Antibody Fv variants against NrdH-redoxin

Target, NrdH-redoxin from Actinomycetota: MTTGNDDGVVVYWRPGCVFCAALLTRLRFTKLRYTKVNIWKDPEAAAYVRSVADGNETVPTVTVAGEAMVNPSRKRVLEAVATRAPHLLPE

Starting Fv, numbered sequentially along each chain: VH: QITLKESGPTLVKPTQTLTLTCTFSGFSLSTDYLEVSWIRQPPGKALEWLASIDYDGETYNNPSLKSRLTVTKDTSKNQVVLTMTNMDPVDTATYYCARYEFDPDTPGRMDIWGQGTLVTVSS VL: DIQMTQSPSSLSTSVGDRVTITCRASQDVDFELAWYQQKPGKAPKLLIYAAKNLASGVASRFSGSGSGTDFTFTISSLQPEDVATYFCQQAFDGPITFGQGTKLEIK

Here is the predicted structure of the unmutated complex.
Amino acid sequence: MTTGNDDGVVVYWRPGCVFCAALLTRLRFTKLRYTKVNIWKDPEAAAYVRSVADGNETVPTVTVAGEAMVNPSRKRVLEAVATRAPHLLPE
Amino acid sequence: QITLKESGPTLVKPTQTLTLTCTFSGFSLSTDYLEVSWIRQPPGKALEWLASIDYDGETYNNPSLKSRLTVTKDTSKNQVVLTMTNMDPVDTATYYCARYEFDPDTPGRMDIWGQGTLVTVSS
Amino acid sequence: DIQMTQSPSSLSTSVGDRVTITCRASQDVDFELAWYQQKPGKAPKLLIYAAKNLASGVASRFSGSGSGTDFTFTISSLQPEDVATYFCQQAFDGPITFGQGTKLEIK
Repeated sequence: MTTGNDDGVVVYWRPGCVFCAALLTRLRFTKLRYTKVNIWKDPEAAAYVRSVADGNETVPTVTVAGEAMVNPSRKRVLEAVATRAPHLLPE
Repeated sequence: QITLKESGPTLVKPTQTLTLTCTFSGFSLSTDYLEVSWIRQPPGKALEWLASIDYDGETYNNPSLKSRLTVTKDTSKNQVVLTMTNMDPVDTATYYCARYEFDPDTPGRMDIWGQGTLVTVSS
Repeated sequence: DIQMTQSPSSLSTSVGDRVTITCRASQDVDFELAWYQQKPGKAPKLLIYAAKNLASGVASRFSGSGSGTDFTFTISSLQPEDVATYFCQQAFDGPITFGQGTKLEIK
């Protein structure tokens, strides 16, 4: 599956996921622009997560310009953005 | 025991800058699962969230008030400070600070509130 | 911004009655919905967090349910001390936002 946005940040999540809620809350303070994808409503996204998480639907999974991170910290996401998509950092 | 308390002026003139301090005890804003939020409530009206700050000093301001708000912290004093510029009589409200807590195995909650301080904006 | 709309805006009922208050979000807020009680001149008190979890020290007659956009707050048997205004609140996305409140009285 292709994200269709090589420069973007995508957060794969599911309803009821406490770890997803924790990450998304911490990303809120960064003012980082990102897209959320609910894998329970998107079979292709669920398949993509399985492809990068050793066959599991482990969420949160974050991609930055196509690079996937399974259950990353806020710090790790921002480091990836600074390296791969710095134009998405707020002023 | 966890407490938060708002302090600052109770009367401010229009156009002046309001500075409020939230002093807290029983926790430190140095762990990665805590935030402090500022919320206001005009008399007889709904609560309005103003801004939040976490242990890293990252802030998130209500976009409707964006340029008027600054939130800072002093971890050594267990204080969070709200600055709000260009006060107007419509900003008359009770101002609260509150703790937002969550961790990886517990859903988040705004569990502890200060008692609030009424700020009147009048000539 | 996610708007939170409560219904009804006010409610008058009898001690012992079941009370139901609803909250509708303009967008999906998953489970990130809280309920607060506020008495005149007092700070809000958290009753329910994450849609259905009872906060520490809160009486078991209070409960919450729902997910997504439609949420319900229930008092199973109204007590005199429950006279207050009740607010819902989301913290899922964008600015934290509150419902306009429901004023509960005993007739």

All structures and outcomes described here were predicted computationally, and none has been tested by experiment.

1. Heavy-chain Tyr60Phe removed the hydroxyl from a CDR-H2 ring that lay against target Arg28 and Phe29. The mutant ranked lower than the starting design, which remained the baseline. It could not be placed reliably on the target. Because the ring was preserved, the hydroxyl probably mattered, although the starting contacts did not show why.

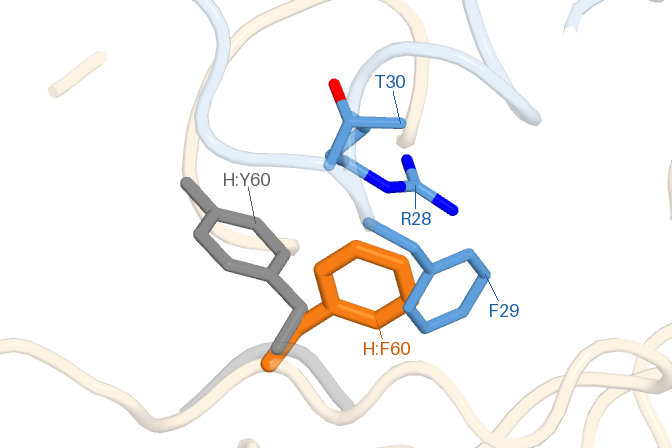
Heavy-chain Tyr60Phe overlaid on the baseline pose, with the old side chain in gray, the new one in orange and target Arg28, Phe29 and Thr30 in blue. In every panel, a dashed line is a polar contact in that particular model; only those that persist from model to model count as bonds in the text.

2. Heavy-chain Asp32Ser and Ile53Met were made together. Asp32, in CDR-H1, had formed a salt bridge and a backbone hydrogen bond with target Arg26, while Ile53, in CDR-H2, only grazed target Phe29. The predicted effect was negative, and the binding mode became uncertain. Serine cannot supply the charge for a salt bridge, which is a plausible cause, but the methionine may also have contributed.

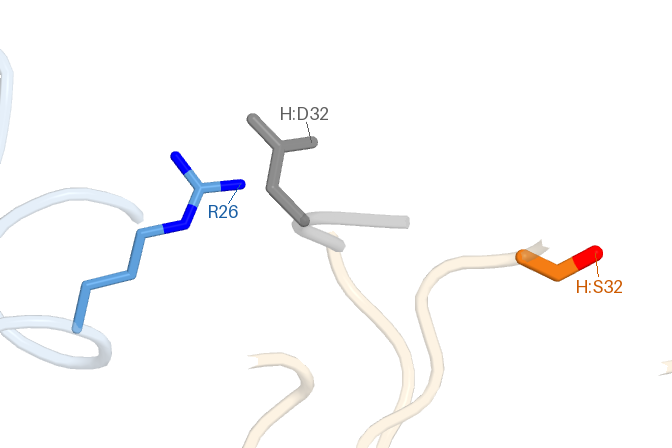
Heavy-chain Asp32Ser overlaid on the baseline pose beside target Arg26.

3. Heavy-chain Phe102Glu was paired with light-chain Glu32Leu. The CDR-H3 phenylalanine had rested on Ala22, Thr25 and Arg26 of a target helix, and the CDR-L1 glutamate had scarcely reached target Ala21. This mutant ranked lower and gave no dependable complex. A carboxylate is costly to bury where an aromatic ring covered a helix face, so suspicion fell on Phe102Glu, though it was not tested alone.

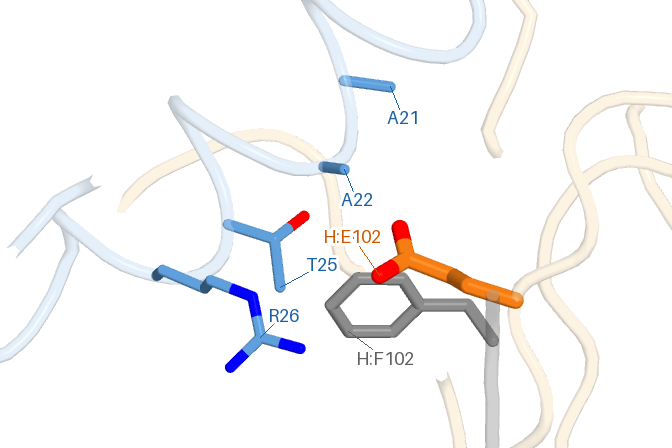
Heavy-chain Phe102Glu with target Ala21, Ala22, Thr25 and Arg26.

4. Heavy-chain Asp105Ala changed a CDR-H3 residue in marginal contact with target Val18, and light-chain Phe31Gln replaced a CDR-L1 ring lying across target Gly16, Cys17 and Val18. Together they had a negative predicted effect. No new contacts could be assigned with confidence. A flexible, polar glutamine may have covered this small nonpolar patch less well than a flat ring did, but the two mutations were not separated.

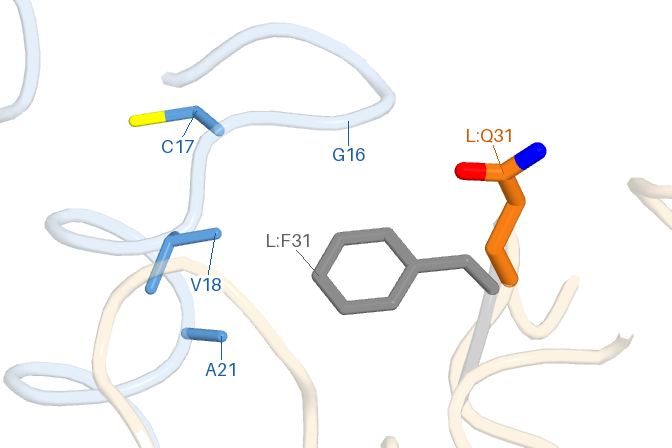
Light-chain Phe31Gln overlaid on the baseline pose near target Gly16, Cys17, Val18 and Ala21.

5. Heavy-chain Asp32Trp and Asp103Tyr exchanged two acids for aromatics. The first acid had paired with target Arg26, and the second, in CDR-H3, had brushed target Val18. The mutant ranked far lower, with its position on the target unresolved. Loss of the salt bridge and added bulk at either site were both possible causes.

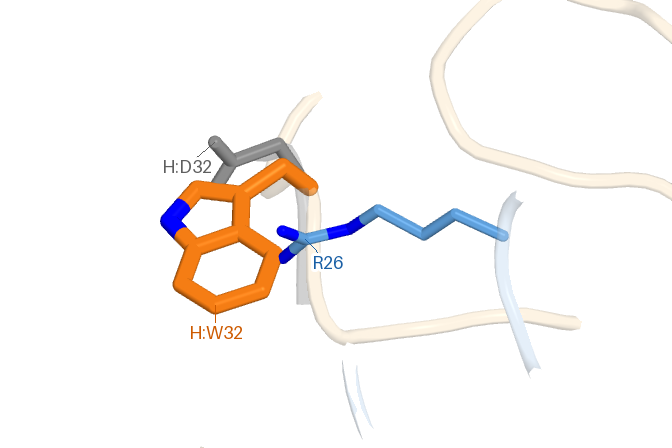
Heavy-chain Asp32Trp overlaid on the baseline pose beside target Arg26.

6. Light-chain Phe31His, made alone, altered the ring that covered target Gly16, Cys17 and Val18. It ranked lower than the baseline, and the modelled complex was unreliable. Histidine is flat and aromatic but smaller and more polar than phenylalanine, which suggested that this patch needed hydrophobic surface as well as a ring shape.

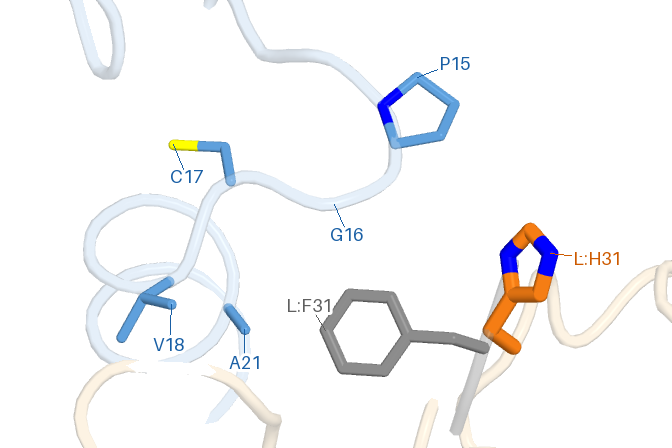
Light-chain Phe31His with target Pro15, Gly16, Cys17, Val18 and Ala21.

7. Heavy-chain Asp32Glu lengthened the acid paired with target Arg26, while heavy-chain Pro104Gly removed a CDR-H3 proline that sat against target Phe19. The predicted effect was negative, and no clear binding mode emerged. Keeping the charge was not enough in this combination. The longer acid may have fitted poorly, or glycine may have given up packing and loosened the loop.

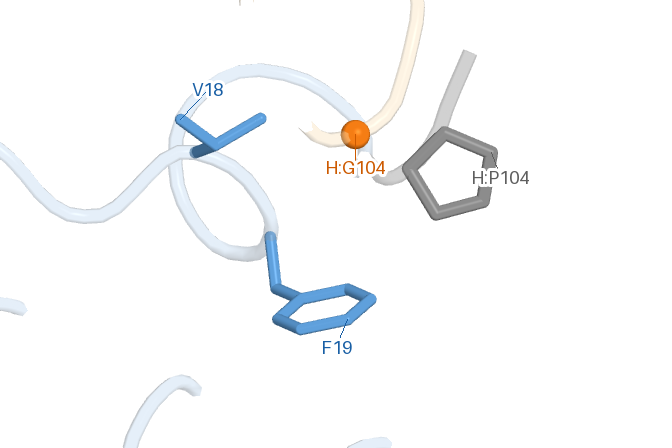
Heavy-chain Pro104Gly overlaid on the baseline pose near target Val18 and Phe19.

8. Light-chain Asp30Tyr replaced a CDR-L1 residue that touched target Pro15 and hydrogen-bonded to the backbone of target Gly16. The predicted effect was strongly negative. The Fv had no trustworthy placement. A short carboxylate is well suited to accepting a hydrogen bond from a loop backbone, and the much larger tyrosine probably could not reproduce that geometry.

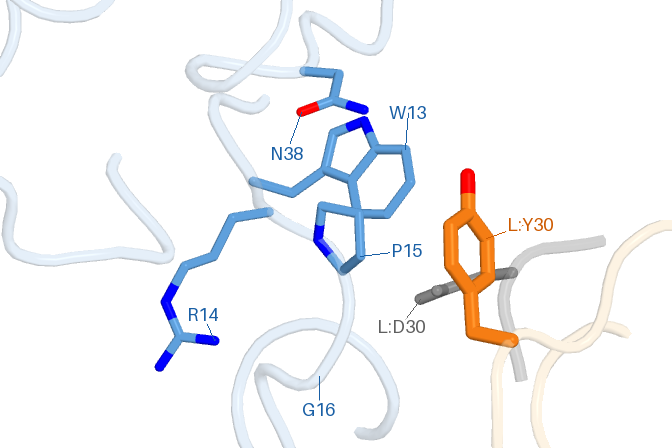
Light-chain Asp30Tyr with target Trp13, Arg14, Pro15, Gly16 and Asn38.

9. Heavy-chain Glu58Phe changed a CDR-H2 acid that leaned on target Phe29. The mutant ranked higher and became the baseline. The new ring kept that contact and also reached target Thr30, Arg74 and Leu78, so a hydrophobic side chain apparently suited this surface better. Elsewhere, heavy-chain Asp105 and Pro107 gained packing against target Phe19 and Val18, respectively, and light-chain Phe92 gained a backbone hydrogen bond to target Arg28. Heavy-chain Asp32 lost its backbone hydrogen bond to target Arg26.

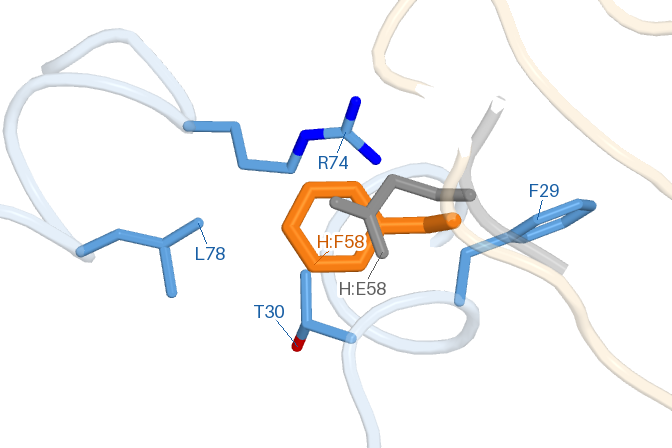
Heavy-chain Glu58Phe with target Phe29, Thr30, Arg74 and Leu78.

10. Heavy-chain Tyr55Leu replaced a CDR-H2 tyrosine that, in the baseline, both lay against target Arg74 and hydrogen-bonded to it. This mutant ranked far lower, and its contacts were too uncertain to read. Tyrosine offers an arginine a flat face and a polar group. Leucine has neither, which likely explained the drop.

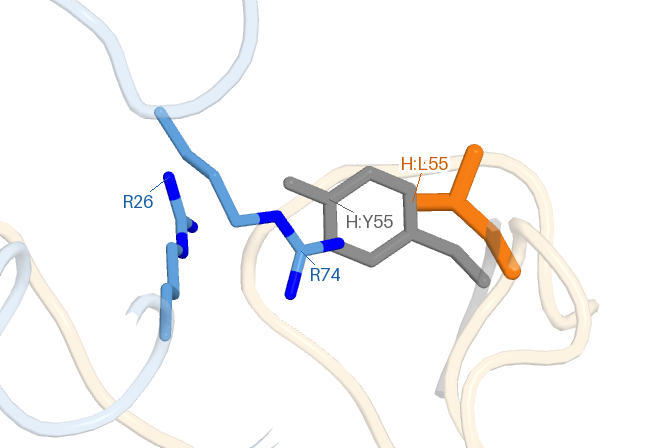
Heavy-chain Tyr55Leu overlaid on the baseline pose near target Arg26 and Arg74.

11. Light-chain Phe92Trp enlarged a CDR-L3 residue that contacted target Trp13 and made a backbone hydrogen bond to target Arg28. The predicted effect was positive, and the mutation joined heavy-chain Glu58Phe in the baseline. Tryptophan kept both interactions and extended to target Ala21 and Leu24, although heavy-chain Asp105 lost its packing against target Phe19. The larger ring probably filled the space between the target's strand and helix more completely.

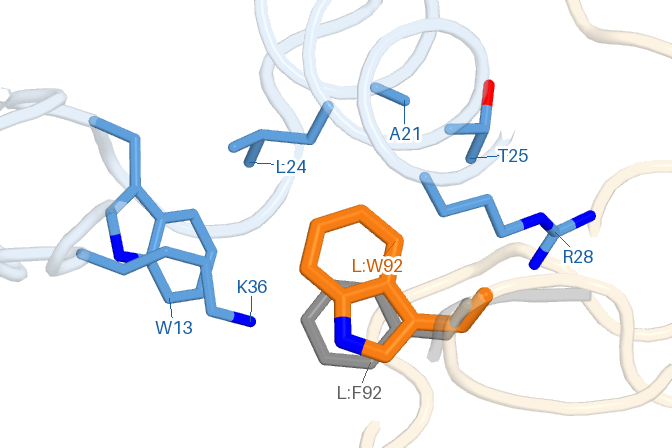
Light-chain Phe92Trp with target Trp13, Ala21, Leu24, Thr25, Arg28 and Lys36.

12. Light-chain Ala91Ser added a hydroxyl to a CDR-L3 residue that made a backbone hydrogen bond to target Arg28. The mutant ranked far lower. Serine kept the bond, but heavy-chain Asp54 and Phe58 both lost their packing against target Phe29. The local contacts did not explain so large an effect, though the hydroxyl may have shifted how the Fv sat on the target.

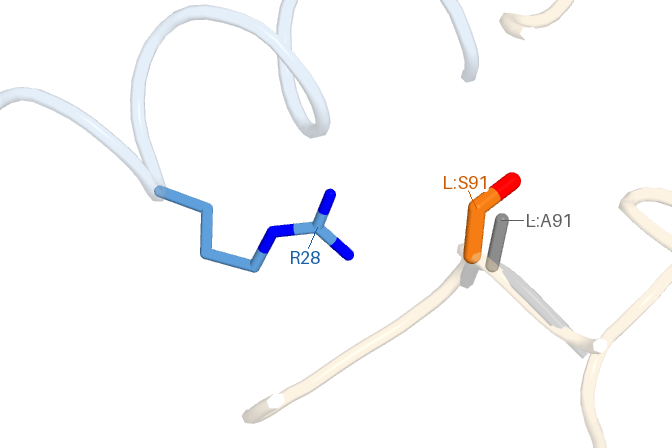
Light-chain Ala91Ser with target Arg28.

13. Heavy-chain Ser52Tyr was combined with light-chain Asp30Tyr. The CDR-H2 serine had sat against target Phe29, and the aspartate had engaged target Pro15 and the Gly16 backbone. A strongly negative predicted effect followed, with no well-defined complex. Asp30Tyr had been very unfavorable alone and could account for this, so crowding by the tyrosine at heavy-chain position 52 remained only a possibility.

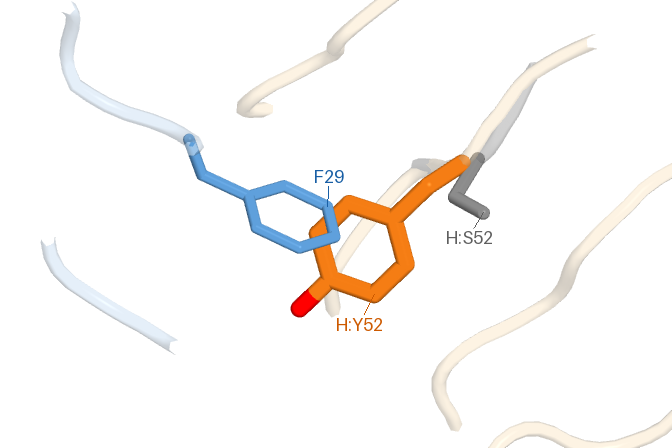
Heavy-chain Ser52Tyr overlaid on the baseline pose beside target Phe29.

14. Heavy-chain Glu35Phe and Pro104Gly altered a CDR-H1 contact with target Phe29 and a CDR-H3 contact with target Phe19. The pair ranked far lower than the baseline and left the Fv's orientation in doubt. The new ring may have lacked room, or glycine may have made CDR-H3 too flexible. Both mutants carrying Pro104Gly ranked lower, but neither isolated it.

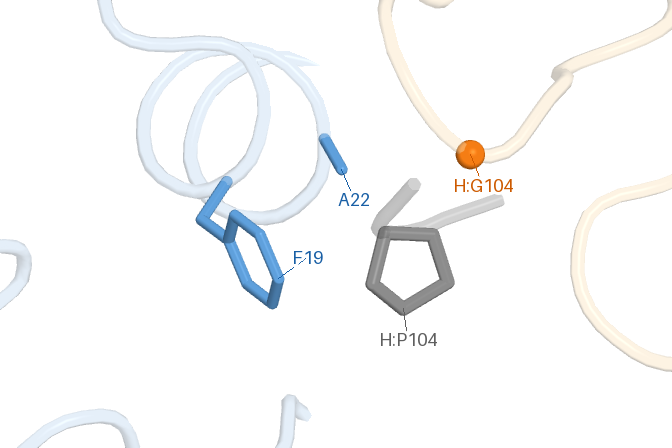
Heavy-chain Pro104Gly overlaid on the baseline pose near target Phe19 and Ala22.

15. Heavy-chain Asp103Thr and light-chain Glu32Leu replaced two acids that, in this baseline, only skimmed target Ala22 and Ala21, respectively. The mutant ranked far higher, and both mutations entered the baseline. The new contacts were faint, threonine with target Val18 and leucine with target Ala21 and Thr25, while heavy-chain Phe102 gained a backbone hydrogen bond to target Arg26. Direct packing explained little. Removing charge near a largely nonpolar helix face may have made it easier to bury, but neither mutation could be credited alone. The presence of Glu32Leu here also supported Phe102Glu as the likelier problem in mutant 3.

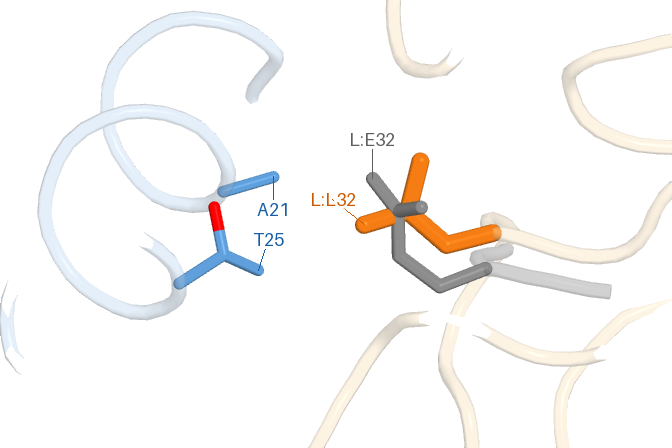
Light-chain Glu32Leu with target Ala21 and Thr25.

16. Heavy-chain Tyr60Arg and light-chain Phe31Arg replaced two rings with positively charged side chains. The tyrosine had lain against target Arg28 and Phe29 and by now also hydrogen-bonded to target Arg74. The phenylalanine had covered target Gly16, Cys17, Val18 and Ala21. The predicted effect was strongly negative, so the baseline stood. No credible arrangement was obtained. One arginine may have been repelled by the target's own arginines, and the other was probably a poor match for a nonpolar patch.

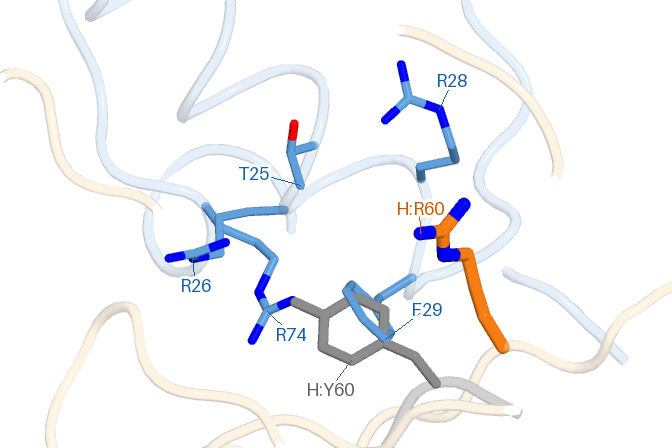
Heavy-chain Tyr60Arg with target Thr25, Arg26, Arg28, Phe29 and Arg74.

The best design overall was mutant 15, carrying heavy-chain Glu58Phe and Asp103Thr with light-chain Glu32Leu and Phe92Trp. It ranked far higher than the starting design, and its interface was predicted with confidence.

Final sequence: VH: QITLKESGPTLVKPTQTLTLTCTFSGFSLSTDYLEVSWIRQPPGKALEWLASIDYDGFTYNNPSLKSRLTVTKDTSKNQVVLTMTNMDPVDTATYYCARYEFTPDTPGRMDIWGQGTLVTVSS VL: DIQMTQSPSSLSTSVGDRVTITCRASQDVDFLLAWYQQKPGKAPKLLIYAAKNLASGVASRFSGSGSGTDFTFTISSLQPEDVATYFCQQAWDGPITFGQGTKLEIK

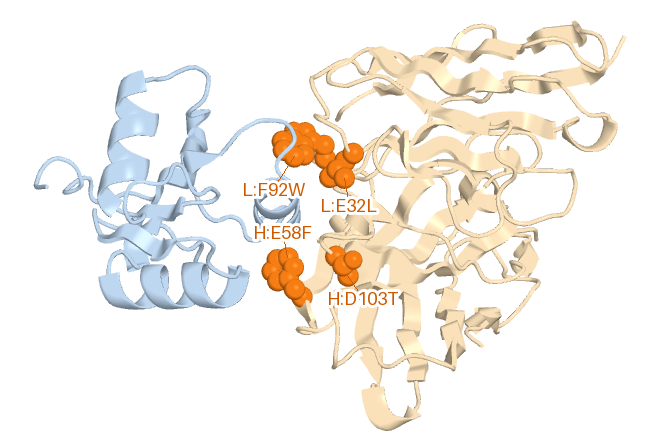
The whole final complex, with the target in pale blue, the binder in pale orange and the side chains that differ from the start as orange spheres.

Against this target, the predictions favored an interface carried by aromatic rings. On the heavy chain, these were Phe58 and Tyr60 around target Phe29, and Phe102 on the target helix at Ala21 and Ala22. On the light chain, they were Phe31 across target Gly16 to Val18, and Trp92 against target Trp13, Ala21 and Leu24. Heavy-chain Pro104 and Pro107 added nonpolar contacts with target Phe19 and Val18, and tyrosine was strongly preferred to leucine at heavy-chain position 55.

Acids were retained where they had a specific partner: heavy-chain Asp54 and Asp56 with target Arg74, and light-chain Asp30 with the backbone of target Gly16. Every mutant that replaced heavy-chain Asp32 also ranked lower, though each carried a second mutation. At heavy-chain 103 and light-chain 32, where the acids made only faint nonpolar contacts, an uncharged pair was favored. The predictions argued against polar or charged replacements for the interface rings, against removing the hydroxyl of heavy-chain Tyr60, against a bulky ring at light-chain 30, and against even the small step from alanine to serine at light-chain 91.